# A nanobody against an HK97 gp10 family phage protein

The target was an HK97 gp10 family phage protein.

Target sequence: MKTRKTPDRISEIVAEMHSITEFAEGSISSSSNSYTVKDGTRRKAKPHWKFQSLGARGERKYTNVPESLVPSVRRLIANGRRYRKLEKEYARLVTEESLAALKKTTGEG

Starting nanobody, numbered sequentially like the target: EVQLVESGGGLVQPGGSLRLSCAASGVTFSIELVGWFRQAPGKGREFVATHARSRYGDRTNYADSVKGRFTISRDNAGNSVYLQMNSLRAEDTAVYYCLFIEKDPDDPYDTDSYWGQGTQVTVSS

Modelled complex:
Amino acid sequence: MKTRKTPDRISEIVAEMHSITEFAEGSISSSSNSYTVKDGTRRKAKPHWKFQSLGARGERKYTNVPESLVPSVRRLIANGRRYRKLEKEYARLVTEESLAALKKTTGEG
Amino acid sequence: EVQLVESGGGLVQPGGSLRLSCAASGVTFSIELVGWFRQAPGKGREFVATHARSRYGDRTNYADSVKGRFTISRDNAGNSVYLQMNSLRAEDTAVYYCLFIEKDPDDPYDTDSYWGQGTQVTVSS
């Protein structure tokens, strides 16, 4: 009596959003500076990685990310994108269901 | 393939208690989330409680209508989930479904949802 996917999409979205227990909303980027050594050769410094997000008042926030953690932060960002997609679909589907329910209550019972 | 066995439903008076159980077998990957949903006659399936595992500790969520009365728990192995329902009310009458979400660690967008067949809870004087 089990199914892998059910037609009750709203309930599955709730469950899927609850299963995403770690994520980050933001982006990750790198930068490096160029410098000149004694023999005139230009070189690039080791990249500096930063995670960028928005604070509660819309200000940009930056957090340094050690290079060893970059893959983990990228996974958190991917989870955040999945969460955001689920949240938008949830809002759309609940809106449709709520309006349909109002039509039933305005109809003759 | 995951198979679920539910138990613990029945008839109870208002103010009474019931404990629902759901056990999974055939789990291939880790179970990321377990939960309970319910469906009253003529209504859609509604969220009741979920328990999700994370590396920062477990996370529980409850519908506002059951907070303080219902408690979700999970055995240490993670293949069984329970719902302790206290202070039951007539509006808790519904078919209760357990849910397990198995996640493939190689694909963060591919989850498999497994639903139980449902167990009836009836709260009536």

Every structure and every judgment of binding here came from prediction, not experiment.

## Around target His18, Thr21 and Glu22

The first mutant combined L33N in the binder's CDR1 with T50S in CDR2. Leu33 had rested against target Ala15, His18 and Ser19, while Thr50 had hydrogen-bonded to His18. The pair came out behind the starting design in the prediction, and no reliable binding pose emerged. Both changes removed nonpolar surface, which may have loosened the fit around His18.

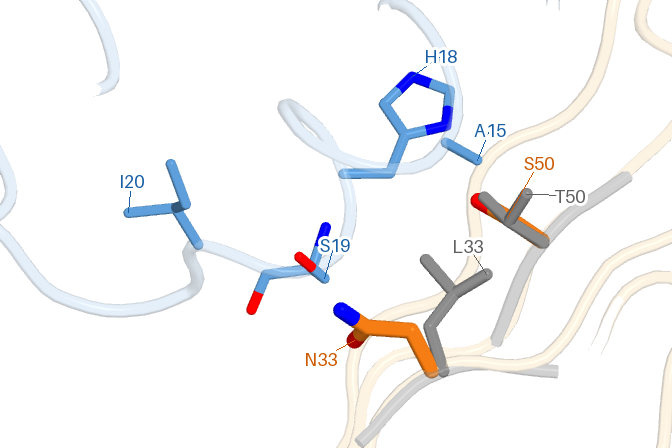
L33N and T50S beside target Ala15, His18 and Ser19, with old side chains gray, new ones orange and target residues blue. These views use one predicted model apiece and draw its polar contacts as dashes; the text follows the consensus of the predictions, so the two can differ.

A52I enlarged a CDR2 alanine that only grazed target His18, Ser19 and Thr21. The change was expected to reduce affinity. The complex could not be modelled with confidence, perhaps because a branched side chain needed more room than the site offered.

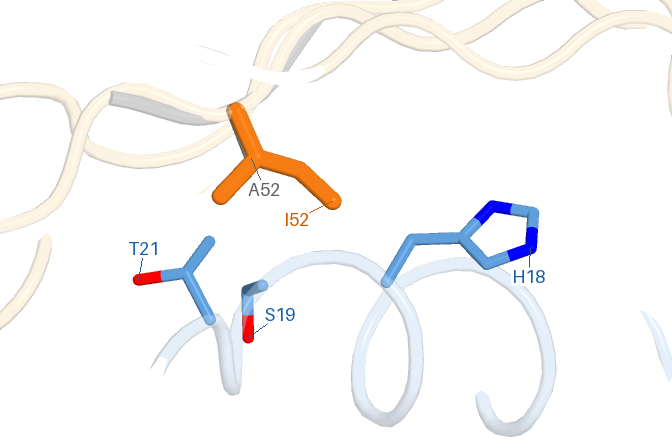
A52I near target His18, Ser19 and Thr21.

Y56A removed a CDR2 aromatic ring that lay in faint contact with target Glu22. The predicted effect was neutral, so the starting design remained the running best. Ala56 made no consistent contact, suggesting that the ring had contributed little.

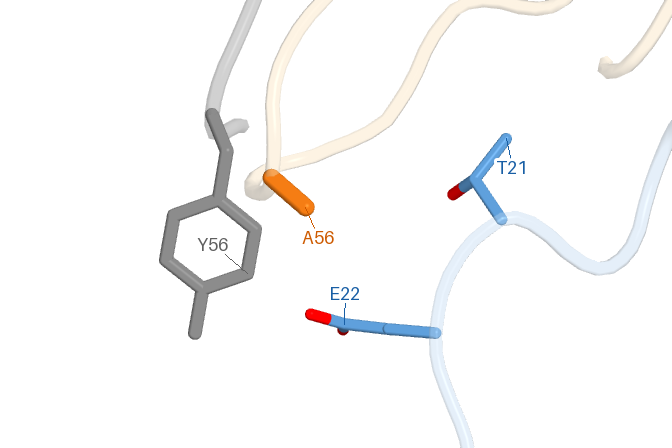
Y56A near target Thr21 and Glu22.

The next mutant paired A52K with D112P. Ala52 sat just within reach of target His18, Ser19 and Thr21, whereas Asp112 in CDR3 had no regular partner. It came out behind in the prediction, with its placement uncertain. Lysine may have crowded position 52, or proline may have bent CDR3 unfavorably.

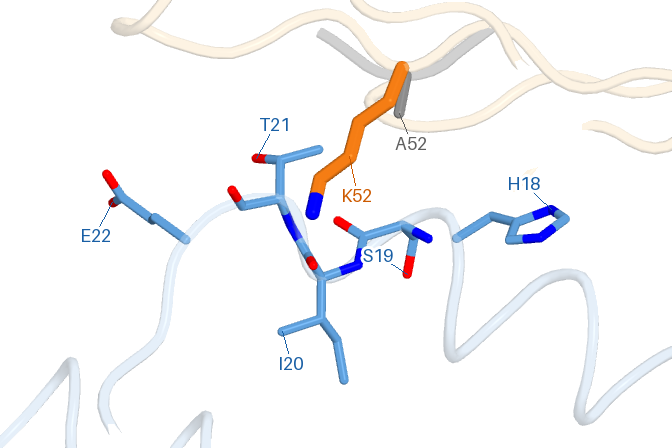
A52K beside the target stretch from His18 to Glu22.

S54N lengthened a CDR2 side chain that leaned on target Thr21. Predicted affinity was essentially unchanged, and the change was not kept. Asn54 formed a hydrogen bond to Thr21, but an exposed bond often gains little because it merely replaces one with water.

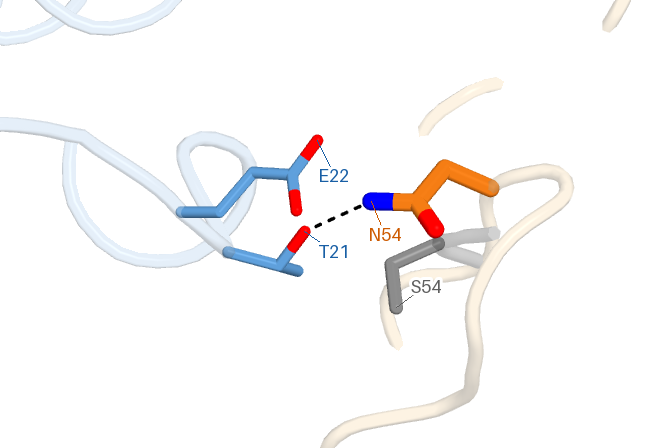
S54N next to target Thr21 and Glu22.

## The margins of the contact

R53H in CDR2 was tried with Y114N in CDR3. Binder Arg53 had brushed target Thr21, and Tyr114 had brushed target Arg4. The predicted effect was negative, and the binding arrangement became unclear. Such light contacts did not explain the loss, although either residue might have supported its own loop.

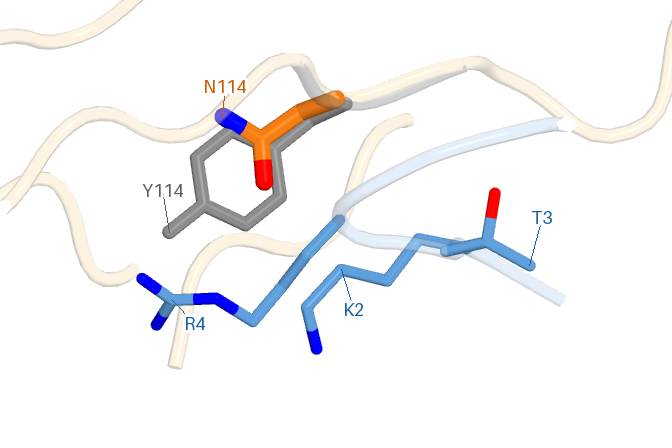
Y114N near target Lys2, Thr3 and Arg4.

## The helix face at target Ala15

L33F and L99F exchanged two binder leucines for aromatic rings. Leu33 had covered target Ala15, His18 and Ser19, and Leu99 in CDR3 had only just reached Ala15. Together they were expected to reduce affinity. No dependable pose was found, possibly because the rigid rings could not be accommodated against the helix.

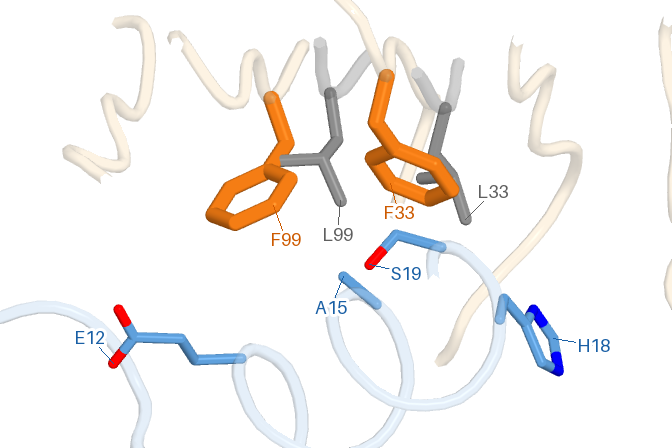
L33F and L99F facing target Glu12, Ala15, His18 and Ser19.

## The flanks of CDR2 and CDR3

P108D and Y114E placed acids in CDR3, where Pro108 had skimmed target Arg82 and Tyr114 had skimmed target Arg4. This mutant came out behind in the prediction and lacked a well-defined pose. Nearby opposite charges were evidently not enough, and losing the proline or adding acids to an already acidic loop may have altered its shape.

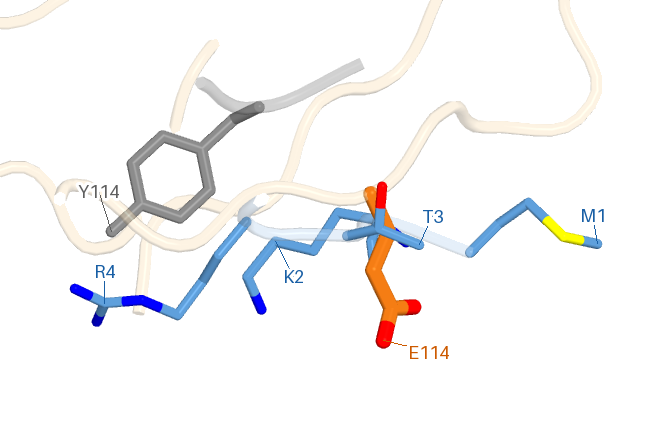
Y114E beside the target's N-terminal residues, Met1 to Arg4.

R53G and S54D altered neighbors in CDR2, the arginine lightly touching target Thr21 and the serine resting against it. The predicted effect was negative. The mutant could not be placed reliably, so the cause remained open: glycine may have loosened the loop, or aspartate may have been repelled by target Glu22.

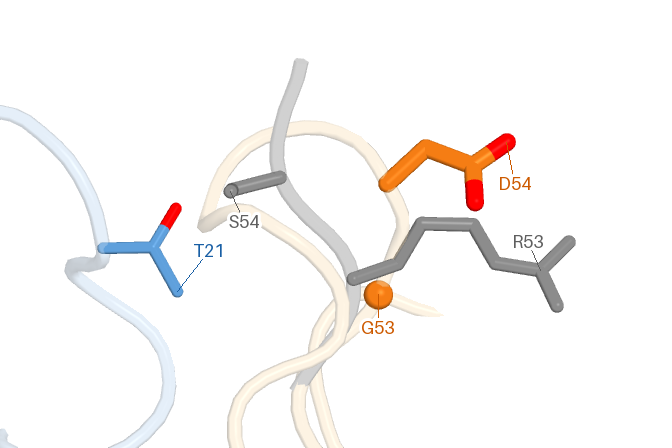
R53G and S54D near target Thr21.

R53L tested the same arginine alone, its only contact being the marginal one with target Thr21. The change was expected to reduce affinity, and the pose was again uncertain. Every mutant lacking Arg53 had now fallen behind, hinting at a role in loop shape or charge that its contacts did not reveal.

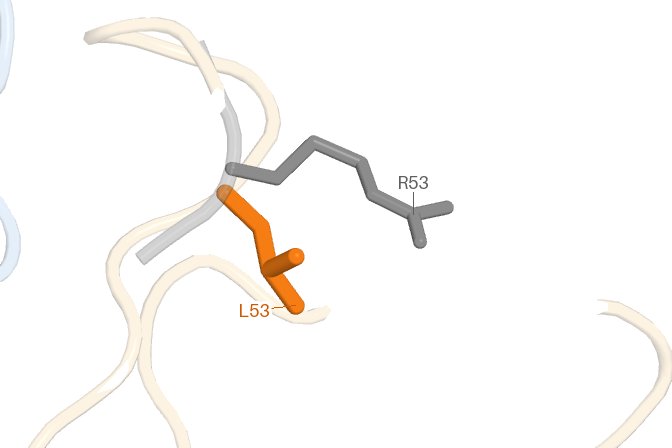
R53L, with no target residue close enough to be drawn.

P108L and S113D both lay in CDR3. Pro108 had been at the fringe of target Arg82, while Ser113 had shared a backbone-to-backbone hydrogen bond with target Arg4. The combination came out behind in the prediction, without a trustworthy pose. Aspartate near target Glu12 and Glu16 could have been repulsive, though the lost proline was an equally possible cause.

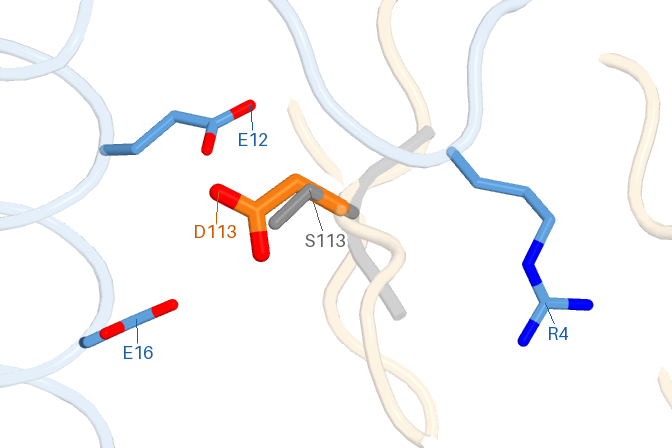
S113D among target Arg4, Glu12 and Glu16.

## The target loop at Thr21 and Glu22

S54G and G57F shifted bulk along CDR2. Ser54 had lain against target Thr21, and Gly57 had made no lasting contact. The predicted effect was positive, and this mutant became the running best.

Phe57 settled against Thr21 and Glu22, which Gly54 only grazed. Binder residues 55, 56 and 57 all gained backbone hydrogen bonds to Glu22, while Arg55 lost its salt bridge to that residue. A closer backbone fit apparently outweighed the ion pair, although the shares of glycine and phenylalanine could not be separated.

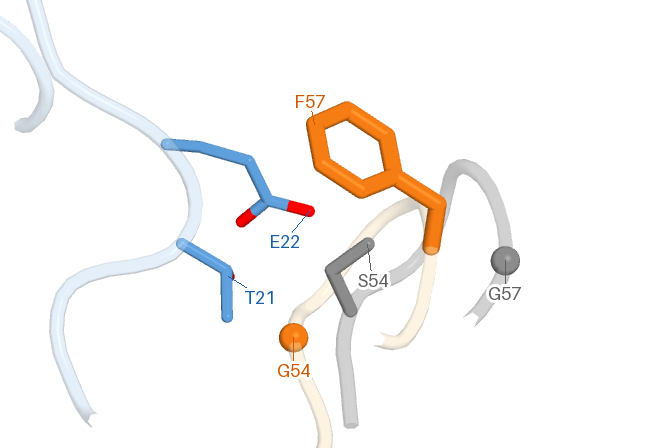
S54G and G57F alongside target Thr21 and Glu22.

G54I was then combined with Y114F. The new Gly54 lay at the edge of target Thr21 and Glu22, and Tyr114 no longer had a consistent contact. The mutant came out far behind the running best in the prediction, and no convincing pose remained. Isoleucine may have obstructed the close approach of CDR2, but the missing tyrosine hydroxyl could also have mattered.

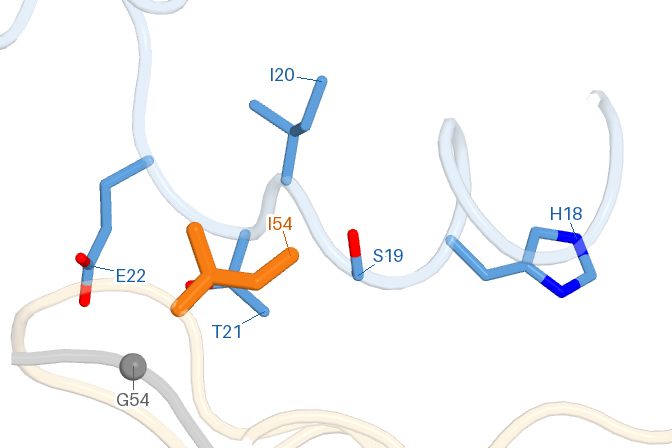
G54I beside target His18 through Glu22.

## CDR3 at target Glu12 and Glu16, and CDR2 at Glu22

S113F replaced a CDR3 serine that by now made only glancing contact with target Arg4 and Lys5. It was expected to enhance affinity and was carried forward.

Phe113 lay against target Arg4, Glu12 and Glu16. Elsewhere, binder Thr111 gained a hydrogen bond to Glu16, Ala52 met target Ser19, and Arg55 met target Arg75. Long charged side chains have nonpolar stems, and the ring probably benefited from covering them. Because the change was made alone, the gain could be assigned to it.

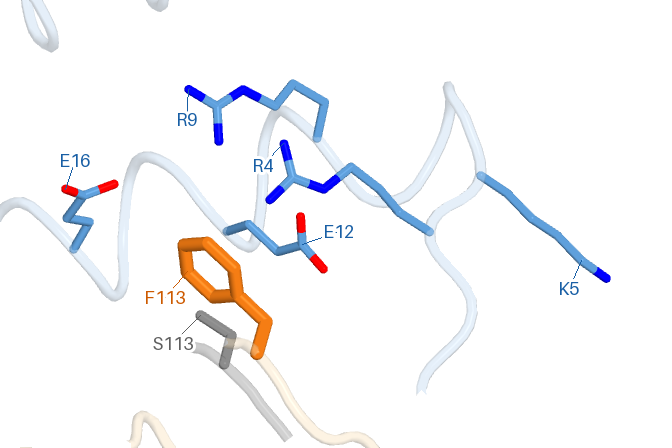
S113F among target Arg4, Arg9, Glu12 and Glu16.

Y56L and T111V each removed a hydroxyl-bearing side chain. Tyr56 had touched target Glu22 and bonded to it through the backbone, while Thr111 had touched and hydrogen-bonded to target Glu16. The pair came out ahead in the prediction and became the running best.

Leu56 preserved both interactions with Glu22, and Val111 stayed against Glu16 without the hydrogen bond. Binder Lys103 gained a hydrogen bond to target Ser19, and Tyr109 came to rest on target Arg82. Nonpolar contact seemed sufficient beside these glutamates, though neither change was tested alone.

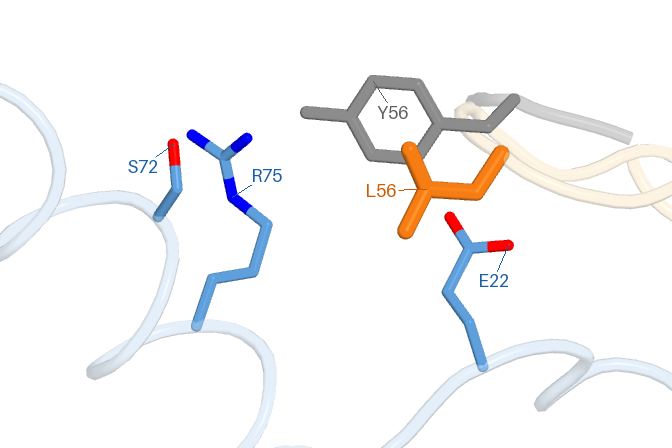
Y56L near target Glu22, Ser72 and Arg75.

L56Y restored the tyrosine, accompanied by F113H. Leu56 had held target Glu22 by contact and a backbone bond, and Phe113 had covered target Glu12 and Glu16. The predicted effect was negative.

Tyr56 retained the Glu22 interactions, His113 kept both contacts and added a hydrogen bond to Glu16, and binder Arg45 reached target Pro7. However, Phe57 lost a backbone bond to target Thr21, and Lys103 lost its bond to Ser19. A more polar ring may have suited position 113 less well, but the tyrosine could have shared the blame.

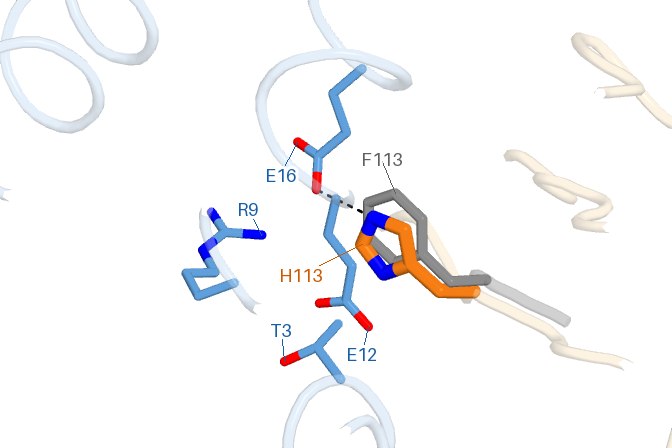
F113H near target Arg9, Glu12 and Glu16.

## The helix center and the CDR2 turn

L99R introduced a charge where the binder's leucine made slight contact with target Ala15. It was expected to reduce affinity greatly.

Arg99 reached target Glu12 but formed no salt bridge. Binder Arg45 lost its backbone bond to target Ser11, Lys103 its bond to Ser19, and Tyr109 its contact with Arg82. These scattered losses suggested that a long, charged side chain at the center had disturbed the seating of the whole nanobody.

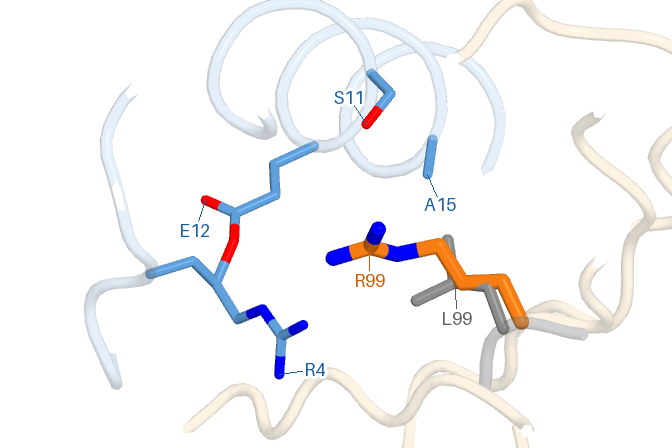
L99R facing target Ser11, Glu12 and Ala15.

A52N and L56I changed two CDR2 residues, Ala52 against target Ser19 and Leu56 against target Glu22. The mutant came out behind in the prediction.

Both replacements still touched their partners, but Ile56 lacked the backbone bond to Glu22. Phe57 also lost its contact with Glu22 and its backbone bonds to Thr21 and Glu22. Extra bulk at 52, or branching close to the backbone at 56, may have pulled the loop out of register.

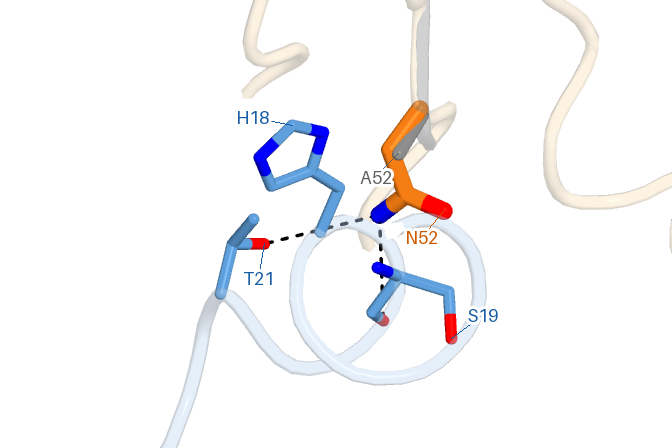
A52N near target His18, Ser19 and Thr21.

G54S and F57M returned serine to the turn and exchanged the ring for a flexible chain. Gly54 had skirted target Thr21 and Glu22, while Phe57 had made backbone bonds to both and rested on Glu22. The predicted effect was negative.

Ser54 hydrogen-bonded to both residues, and Tyr109 bonded to the backbone of target Ala78. Met57, however, only touched Thr21, Arg55 lost its backbone bond to Glu22, and Lys103 lost its bond to Ser19. The new side-chain bonds apparently could not replace the backbone pairing.

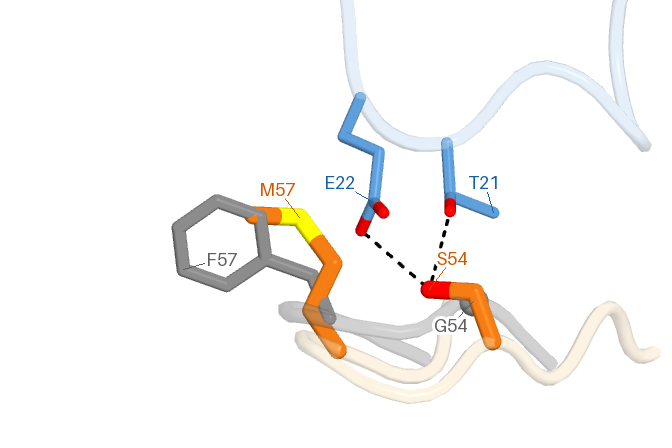
G54S and F57M beside target Thr21 and Glu22.

## The whole interface

The best design overall carried S54G, Y56L, G57F, T111V and S113F. It came out far ahead of the starting nanobody in the prediction, although its modelled interface was only moderately confident.

Final sequence: EVQLVESGGGLVQPGGSLRLSCAASGVTFSIELVGWFRQAPGKGREFVATHARGRLFDRTNYADSVKGRFTISRDNAGNSVYLQMNSLRAEDTAVYYCLFIEKDPDDPYDVDFYWGQGTQVTVSS

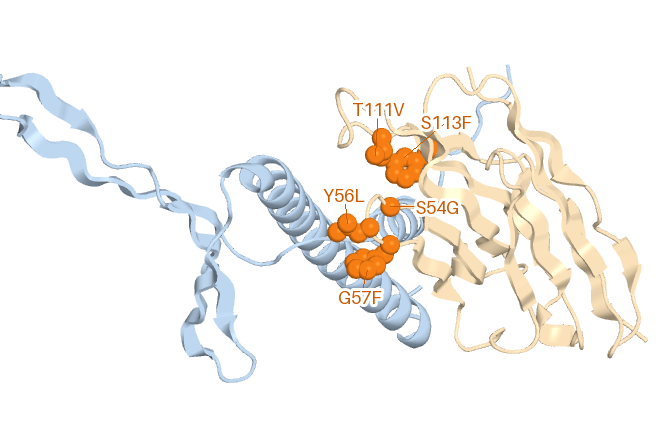
The final complex, with the target pale blue, the binder pale orange and the side chains that differ from the start as orange spheres.

The predictions favored a largely nonpolar surface against the target helix from Ser11 to Ser19. Binder Leu33, Phe37, Phe47, Ile101 and Trp115 supplied it, with hydrogen bonds from Arg45 to target Ser11, Trp115 to Glu12, Thr50 to His18 and Lys103 to Ser19. Tyr109 reached a second helix at target Ala78, Asn79 and Arg82. Many of these binder positions were never varied, so their preferences remained untested.

At target Thr21 and Glu22, the models favored backbone hydrogen bonds from binder residues 55 to 57, best achieved with glycine at 54, leucine at 56 and phenylalanine at 57. Over target Glu12 and Glu16, they favored a nonpolar aromatic ring at 113, with valine beside it at 111.

The predictions argued against enlarging Ala52, replacing Arg53 or putting arginine at 99. Mutants that altered Leu33, Pro108 or Tyr114 also fell behind, though always with a second change present. Overall, close nonpolar contact and backbone pairing were predicted to serve this target better than added charges or extra side-chain hydrogen bonds.